Side-chain swaps in a minibinder against a Paenibacillus PadR protein

The target is the transcription regulator PadR N-terminal domain-containing protein from Paenibacillus.

Target sequence: MSIQIFILGKLHDQDYHPYDIKKIINNGTEGLVRVTDGNLYYNFEALQKKDYIQKVNTIQNDNRPEKTNYTITEKGKEHLKEMIYKSFKNPEDVRSLFASLLFIQLVDVNKLIYSTLETIENLEKRIDYLQTNSYHPLPDYVDPDQHEMVDFMGAYTLDKKKVELKAFKQLLSLLEKHRS

Starting binder sequence: GEYADGAKEILKLAEELKAANSKEESQELDERAMKANAELTLKAEANEGSEKARRIFALLERAFEQLYEYGFDTENMKIVIAILEEALEVAEQ

Modelled complex:
């Protein structure tokens, strides 16, 4: 998951302090995605150096100490779209898209659909290859004593690819609903 | 030690933040405190095999959670500073 897509996407919605973003991630993922204070600040600093975000003057309540919020810039909004499109172009798995999926309303969903169709086609071809080769004798360089474990590793790999194919087909159906 | 200078800097910034009287001053101190915390937490995280480093990391994360959850008022800053004082004590062991 790209933390920078998440930061820019949330800042597209409203201004936040970095801690607000950390809290949203921790609450929203039940700790499955962990963001440390160091990693969080480093990503805000990197985005600011590229002018994708900037500090805002806090609003009102003049004499009260206040934390510093950030806002997304127009350059940051364009960069966010580019990052979302790029994330769909050879995703390792559906989990790599989790940040992007929260912000698909900000981009042309047709482009995401085309990339997802390509991913599905590639997975289908890979699954066909693995299934076809599971009926062939193992190569001579595989030690006969290792045949059972190599078969286990092959079965595991195939099952993982089938899970990803199912996930991307479900995602495609959701993306098609958001097209209209 | 390795963590002591960073812990001292963070504690100093927290004391200054507690004393801050203006929006501009508190925002500047907040940024400096976040930066100092980020540098020290990254250093401690990189050495997660060390019990000392894990304790410092946990105390810093707890202090800054307290800071931003409850704000910069004097009573909350006393709590934040107490946690940071513990982190410095660990760093000096």
């Amino acid at each position: 998951m790209s933390i920078q897509i998440f930061i820019l996407g949330k800042l597209h919605d409203q201004d936040y302090h970095p801690y607000d973003i950390k809290k949203i991630i921790n609450n929203g993922t039940e700790g499955l995605v962990r963001v440390t204070d160091g990693n969080l600040y480093y990503n805000f600093e990197a985005l600011q150096k590229k002018d994708y975000i900037q500090k805002v003057n806090t609003i009102q309540n003049d004499n009260r100490p206040e934390k510093t919020n950030y806002t997304i810039t127009e350059k940051g909004k364009e960069h966010l779209k580019e990052m979302i499109y790029k994330s769909f172009k050879n995703p390792e798995d559906v989990r790599s898209l989790f940040a992007s999926l929260l912000f698909i309303q900000l981009v042309d969903v047709n482009k995401l659909i085309y990339s997802t169709l390509e991913t599905i086609e590639n997975l289908e071809k890979r699954i066909d290859y693995l299934q076809t080769n599971s009926y062939h004798p193992l190569p001579d360089y595989v030690d006969p004593d290792q045949h059972e474990m190599v078969d286990f590793m092959g079965a595991y790999t195939l099952d993982k690819k089938k899970v990803e194919l199912k996930a991307f087909k479900q995602l495609l159906s959701l993306l098609e609903k958001h097209r209209s | 030690g390795e963590y002591a200078d960073g812990a001292k800097e963070i504690l100093k910034l927290a004391e200054e933040l507690k004393a801050a009287n203006s929006k501009e001053e508190s925002q500047e101190l907040d940024e400096r405190a976040m930066k100092a915390n980020a540098e020290l937490t990254l250093k401690a995280e990189a050495n997660e095999g060390s019990e000392k480093a894990r304790r410092i990391f946990a105390l810093l994360e707890r202090a800054f959670e307290q800071l931003y959850e409850y704000g910069f008022d004097t009573e909350n800053m006393k709590i934040v500073i107490a946690i940071l004082e513990e982190a410095l004590e660990v760093a000096e062991q």

All structures here are predicted, and every verdict on binding is computed from them rather than measured.

1. The first candidate makes the swap A38G in binder helix 2, where the alanine rests against target Gly38 and Tyr41. With it, the modelled complex appears more stable than the starting one, so this becomes the incumbent. The glycine only grazes the target, but binder Glu31 and Glu45 gain hydrogen bonds to target Thr68 and Thr36, respectively. Removing the methyl may let the helix settle closer.

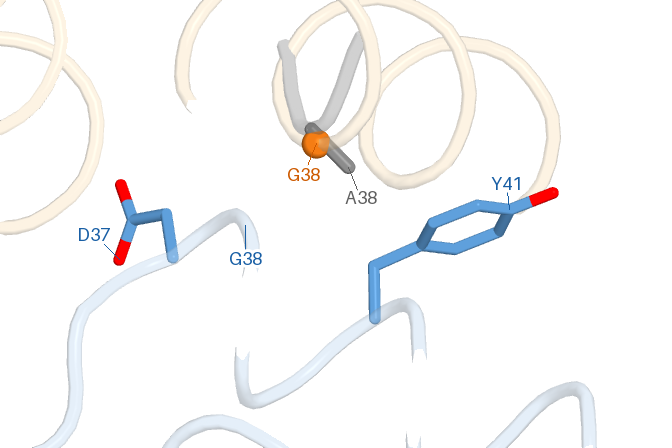
A38G beside target Asp37, Gly38 and Tyr41, with the old side chain in gray, the new in orange and target residues in blue. Each close-up shows one of several predicted models, with close polar atoms joined by dashes; the text goes by what most predictions agree on, which may be fewer bonds.

2. Q27R and E65D come together. Binder Gln27 hydrogen-bonds along target loop residues Glu66 to Thr68, while Glu65, in binder helix 3, leans on target Tyr19. Against the incumbent, the pair is predicted to make a better binder, and both are kept. Arg27 lies along that loop and hydrogen-bonds to target Asn57, and Asp65 forms a salt bridge with target Lys22. These gains seem to outweigh the like charges nearby, target Arg64 and Asp37, though neither swap can be credited alone.

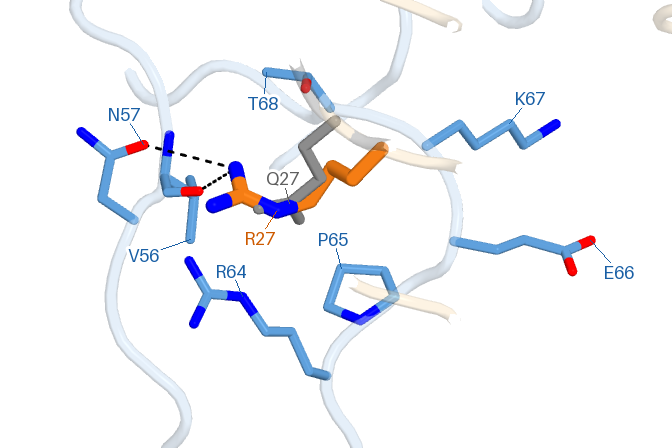
Q27R with target Asn57 and the loop from Arg64 to Thr68.

3. E31V and M34S both change helix 2. Binder Glu31 has a salt bridge to target Lys55 and a hydrogen bond to target Thr68, and binder Met34 touches target His17, Pro18 and Tyr19. This variant's predicted engagement fades sharply, and the incumbent stays. No reliable binding arrangement emerges, so there are no new contacts to read. Losing a charge pair along with hydrophobic bulk plausibly leaves too little to anchor the helix.

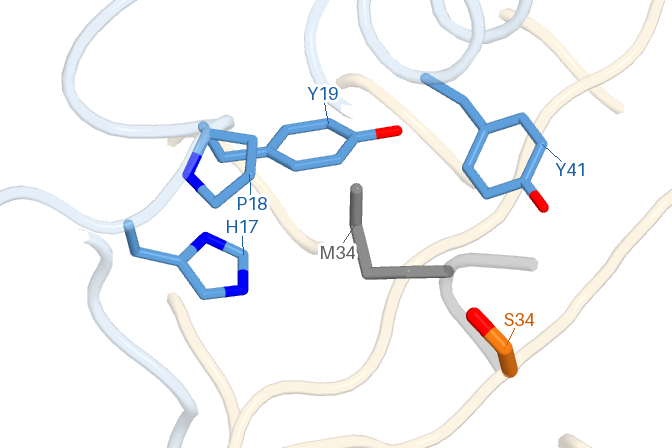
M34S laid onto the incumbent's pose, near target His17, Pro18, Tyr19 and Tyr41.

4. N37K replaces a helix 2 asparagine that hydrogen-bonds to target Tyr19 and Asp37. Carrying it, the modelled complex appears far less stable than the incumbent. The lysine makes a salt bridge with target Asp37 but sits near target Lys22. The binder also shifts, and its Arg27 loses the backbone hydrogen bond to target Glu66. A short, neutral amide probably suits this spot between opposite charges better than a long cation.

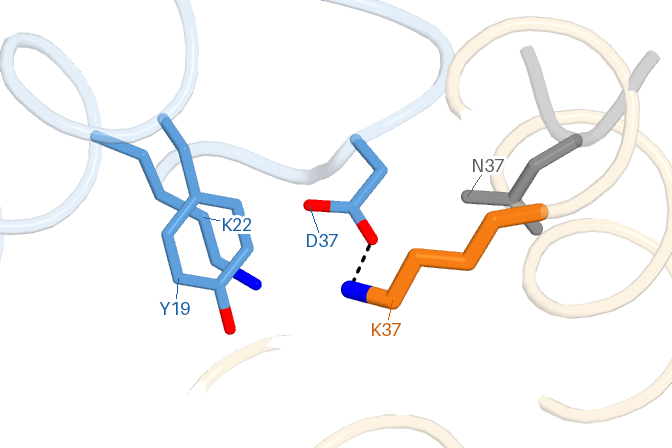
N37K among target Tyr19, Lys22 and Asp37.

5. G38Y changes the binder glycine that skims target Asp37, Gly38 and Tyr41. The swap is predicted to leave a much poorer binder than the incumbent. The ring does meet target Gly38, Tyr41 and Tyr42, but binder Arg27 loses target Lys67 and binder Met34 loses target Pro18. With glycine ahead of both alanine and tyrosine, the likely explanation is that bulk here keeps the helix from seating well.

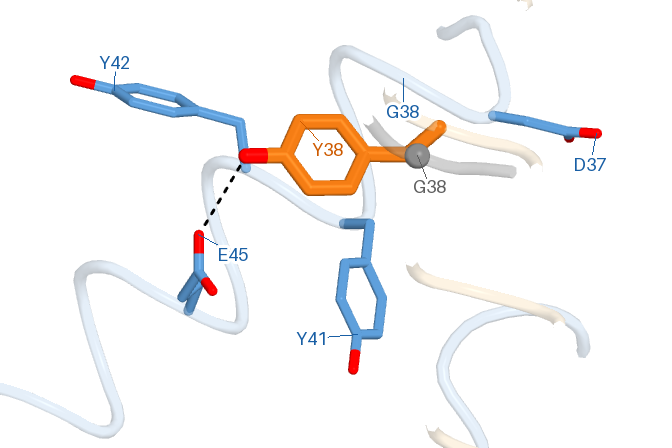
G38Y facing target Gly38, Tyr41 and Tyr42.

6. E45L replaces the helix 2 glutamate that touches and hydrogen-bonds to target Thr36. Predicted engagement fades, so the swap is dropped. Leucine hardly reaches that threonine, and binder Thr41 loses contact with target Asp37. The cost probably comes from the hydrogen bond, which a hydrocarbon side chain cannot supply.

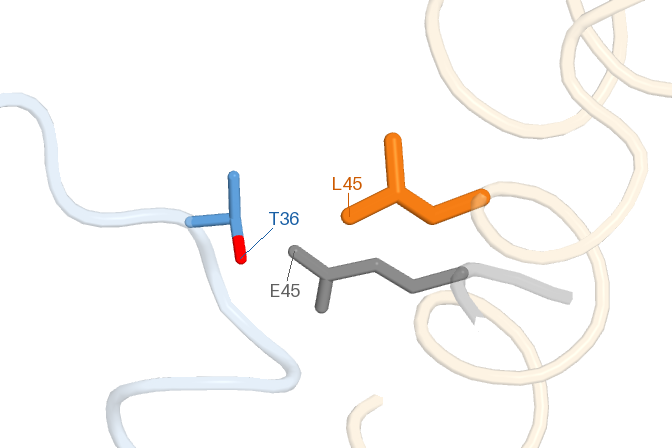
E45L next to target Thr36.

7. This candidate combines E31D and L60V. Binder Glu31 holds target Lys55 and Thr68, while Leu60, in binder helix 3, just brushes target Asp37. With both swaps, the computed complex appears less stable than the incumbent. Asp31 keeps the salt bridge but loses target Thr68, Val60 has no lasting target contact, and binder Asn37 loses its hydrogen bond to target Tyr19. Aspartate may be too short to serve both partners, although the valine could also contribute.

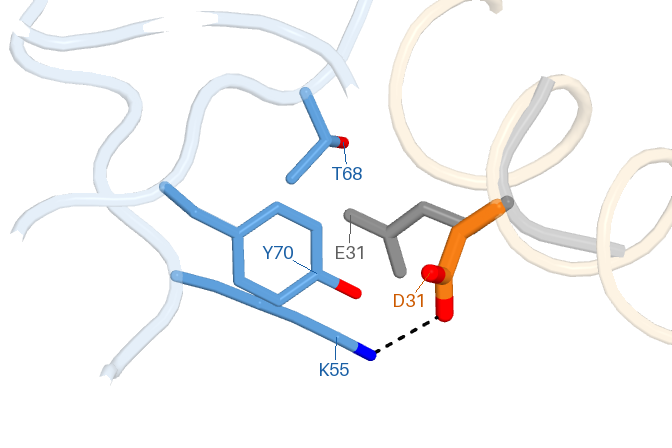
E31D with target Lys55, Thr68 and Tyr70.

8. M34F swaps the helix 2 methionine lying against target His17, Pro18 and Tyr19. It is predicted to make a better binder, and this candidate becomes the incumbent. Phenylalanine gives up target His17, keeps Pro18 and Tyr19, and adds target Leu40, Tyr41 and Phe44. The broad, rigid ring likely fills this hydrophobic patch between target helices more completely than a flexible methionine.

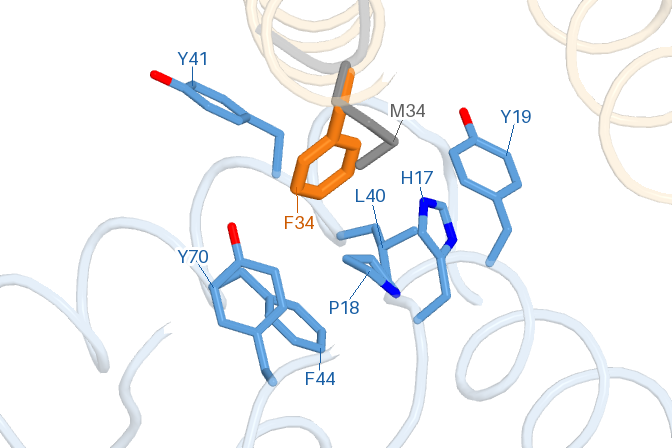
M34F among target Pro18, Tyr19, Leu40, Tyr41 and Phe44.

9. T41S alters a helix 2 threonine that contacts target Asp37 and hydrogen-bonds to the backbone of target Gly38. Predicted engagement remains about steady, and the incumbent stays. Serine keeps the aspartate contact without the hydrogen bond, suggesting that neither that bond nor the threonine methyl matters much.

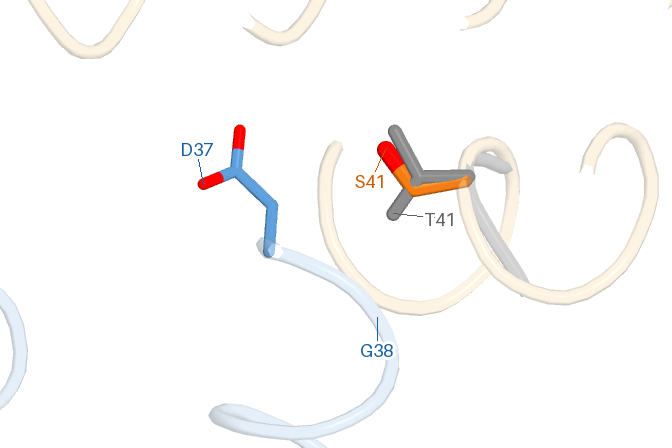
T41S beside target Asp37 and Gly38.

10. K35F replaces a helix 2 lysine resting on target Tyr41. Carrying it, the modelled complex appears less stable than the incumbent. The ring touches target Tyr41 and Glu45, but binder Glu31 loses its hydrogen bond to target Thr68 and its packing against target Lys55, and binder Glu24 loses a salt bridge to target Arg64. Accommodating the ring may disturb those polar contacts, and lysine is probably the better neighbor for a glutamate.

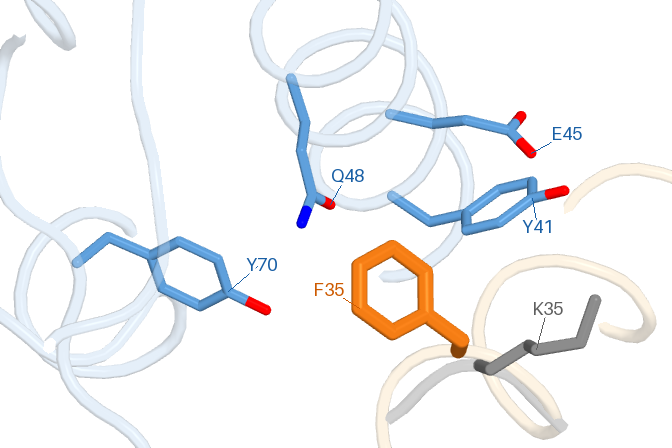
K35F near target Tyr41, Glu45, Gln48 and Tyr70.

11. R27Y changes the binder arginine that runs along target Pro65 to Thr68. Against the incumbent, the result is predicted to be a poorer binder. Tyrosine covers much of the same loop, but the backbone hydrogen bond to target Glu66 gives way to one with target Thr68. Binder Glu24 and Tyr68 also lose their links to target Arg64 and Lys67, respectively. A flexible arginine may follow this loop more easily than a stiff ring.

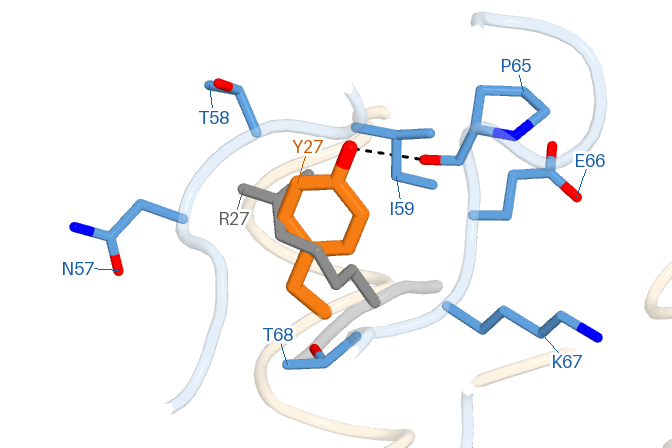
R27Y with target Asn57 and the loop from Pro65 to Thr68.

12. T74P and I83K both fall in binder helix 4, where neither original residue keeps contact with the target. Predicted engagement holds about level, and neither swap is kept. The new residues also stay off the interface, which probably explains the indifference.

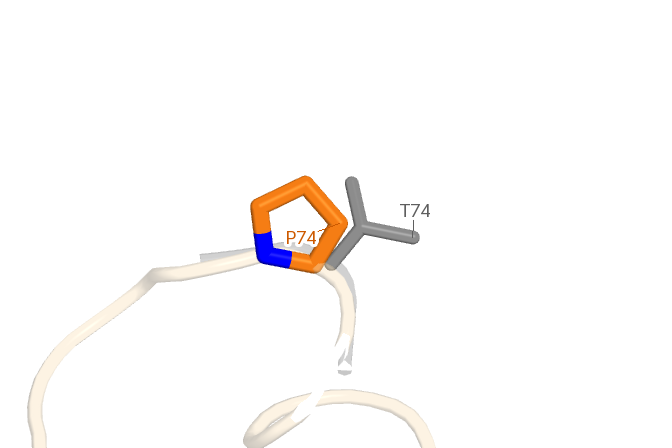
T74P, with no target residue close enough to draw.

13. F64A replaces a helix 3 phenylalanine that sits against target Tyr19. With alanine, the computed complex appears less stable than the incumbent. The tyrosine contact persists, and binder Arg27 stops packing against target Glu66, so the contacts explain little. A methyl presumably buries much less of the tyrosine than a ring does.

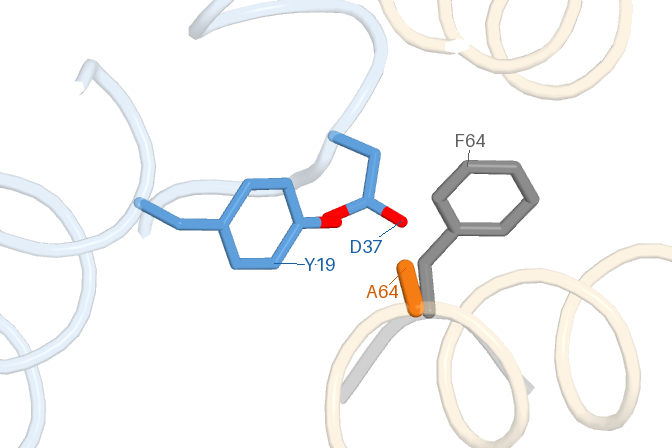
F64A near target Tyr19 and Asp37.

14. K8R is paired with T41S. Binder Lys8, in helix 1, has no regular target partner, while binder Thr41 meets target Asp37 and Gly38. The pair is predicted to leave binding essentially unchanged, so the incumbent stays. Arg8 finds no partner either, and Ser41 still touches target Asp37, much as it does when swapped alone.

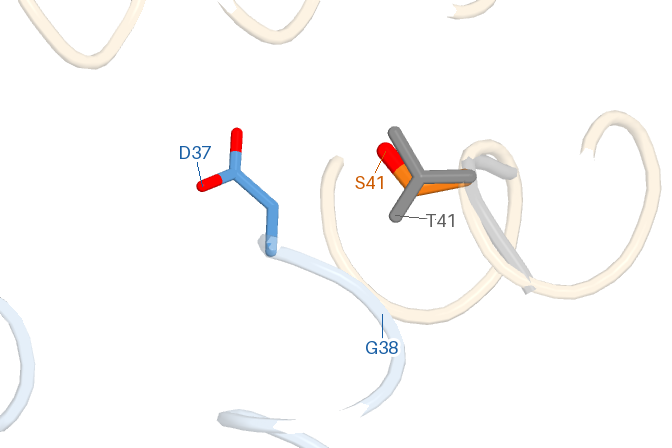
T41S in the candidate carrying K8R, with target Asp37 and Gly38.

15. R32K is paired with T41S. Binder Arg32 is in helix 2 but has no sustained target contact, unlike binder Thr41 at target Asp37 and Gly38. Predicted engagement remains about steady, and the pair is not adopted. Lys32 stays clear of the target and Ser41 only skims it, again suggesting that binder position 41 tolerates the smaller side chain.

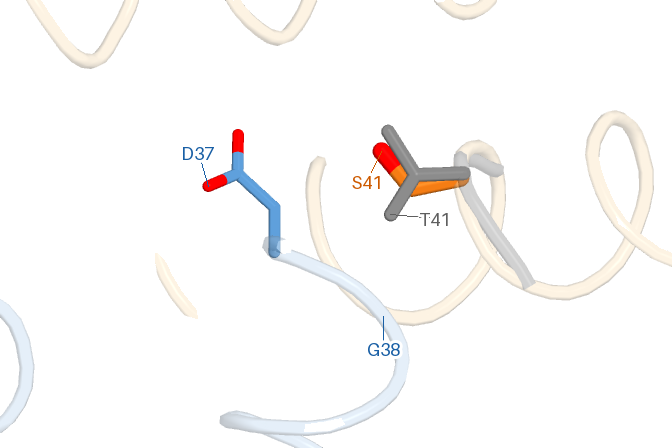
T41S in the candidate carrying R32K, with target Asp37 and Gly38.

The best design overall is candidate 8, which carries Q27R, M34F, A38G and E65D. It is predicted to bind far better than the starting design, and its interface is modelled with confidence.

Final binder sequence: GEYADGAKEILKLAEELKAANSKEESRELDERAFKANGELTLKAEANEGSEKARRIFALLERAFDQLYEYGFDTENMKIVIAILEEALEVAEQ

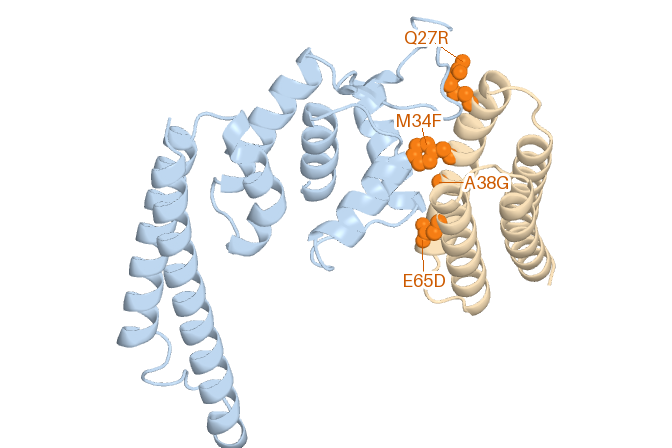
The whole final complex, with the target in pale blue, the binder in pale orange and side chains that differ from the start as orange spheres.

The predictions favor a binder that lays helix 2 closely along the target, supported by helix 3. At the center, they prefer phenylalanine at binder position 34, against target Pro18, Tyr19, Leu40, Tyr41 and Phe44, with glycine a turn later at position 38. Binder position 64 does better with a ring than a methyl against target Tyr19.

Around that center, they favor polar side chains of suitable reach: binder Glu31 for target Lys55 and Thr68, binder Asn37 for target Tyr19 and Asp37, and binder Glu45 for target Thr36. Binder Arg27 along the target loop and binder Asp65 opposite target Lys22 are favored as a pair. Binder position 41 accepts threonine or serine, and the swaps tried at 8, 32, 74 and 83 make little difference.

The predictions argue against bulk at binder position 38, lysine at 37, leucine at 45, the aromatic rings tried at 27 and 35, and shortening 31 together with 34 or 60. A larger side chain can add contacts of its own and still lower predicted binding, so check what the rest of the helix gives up to accommodate it.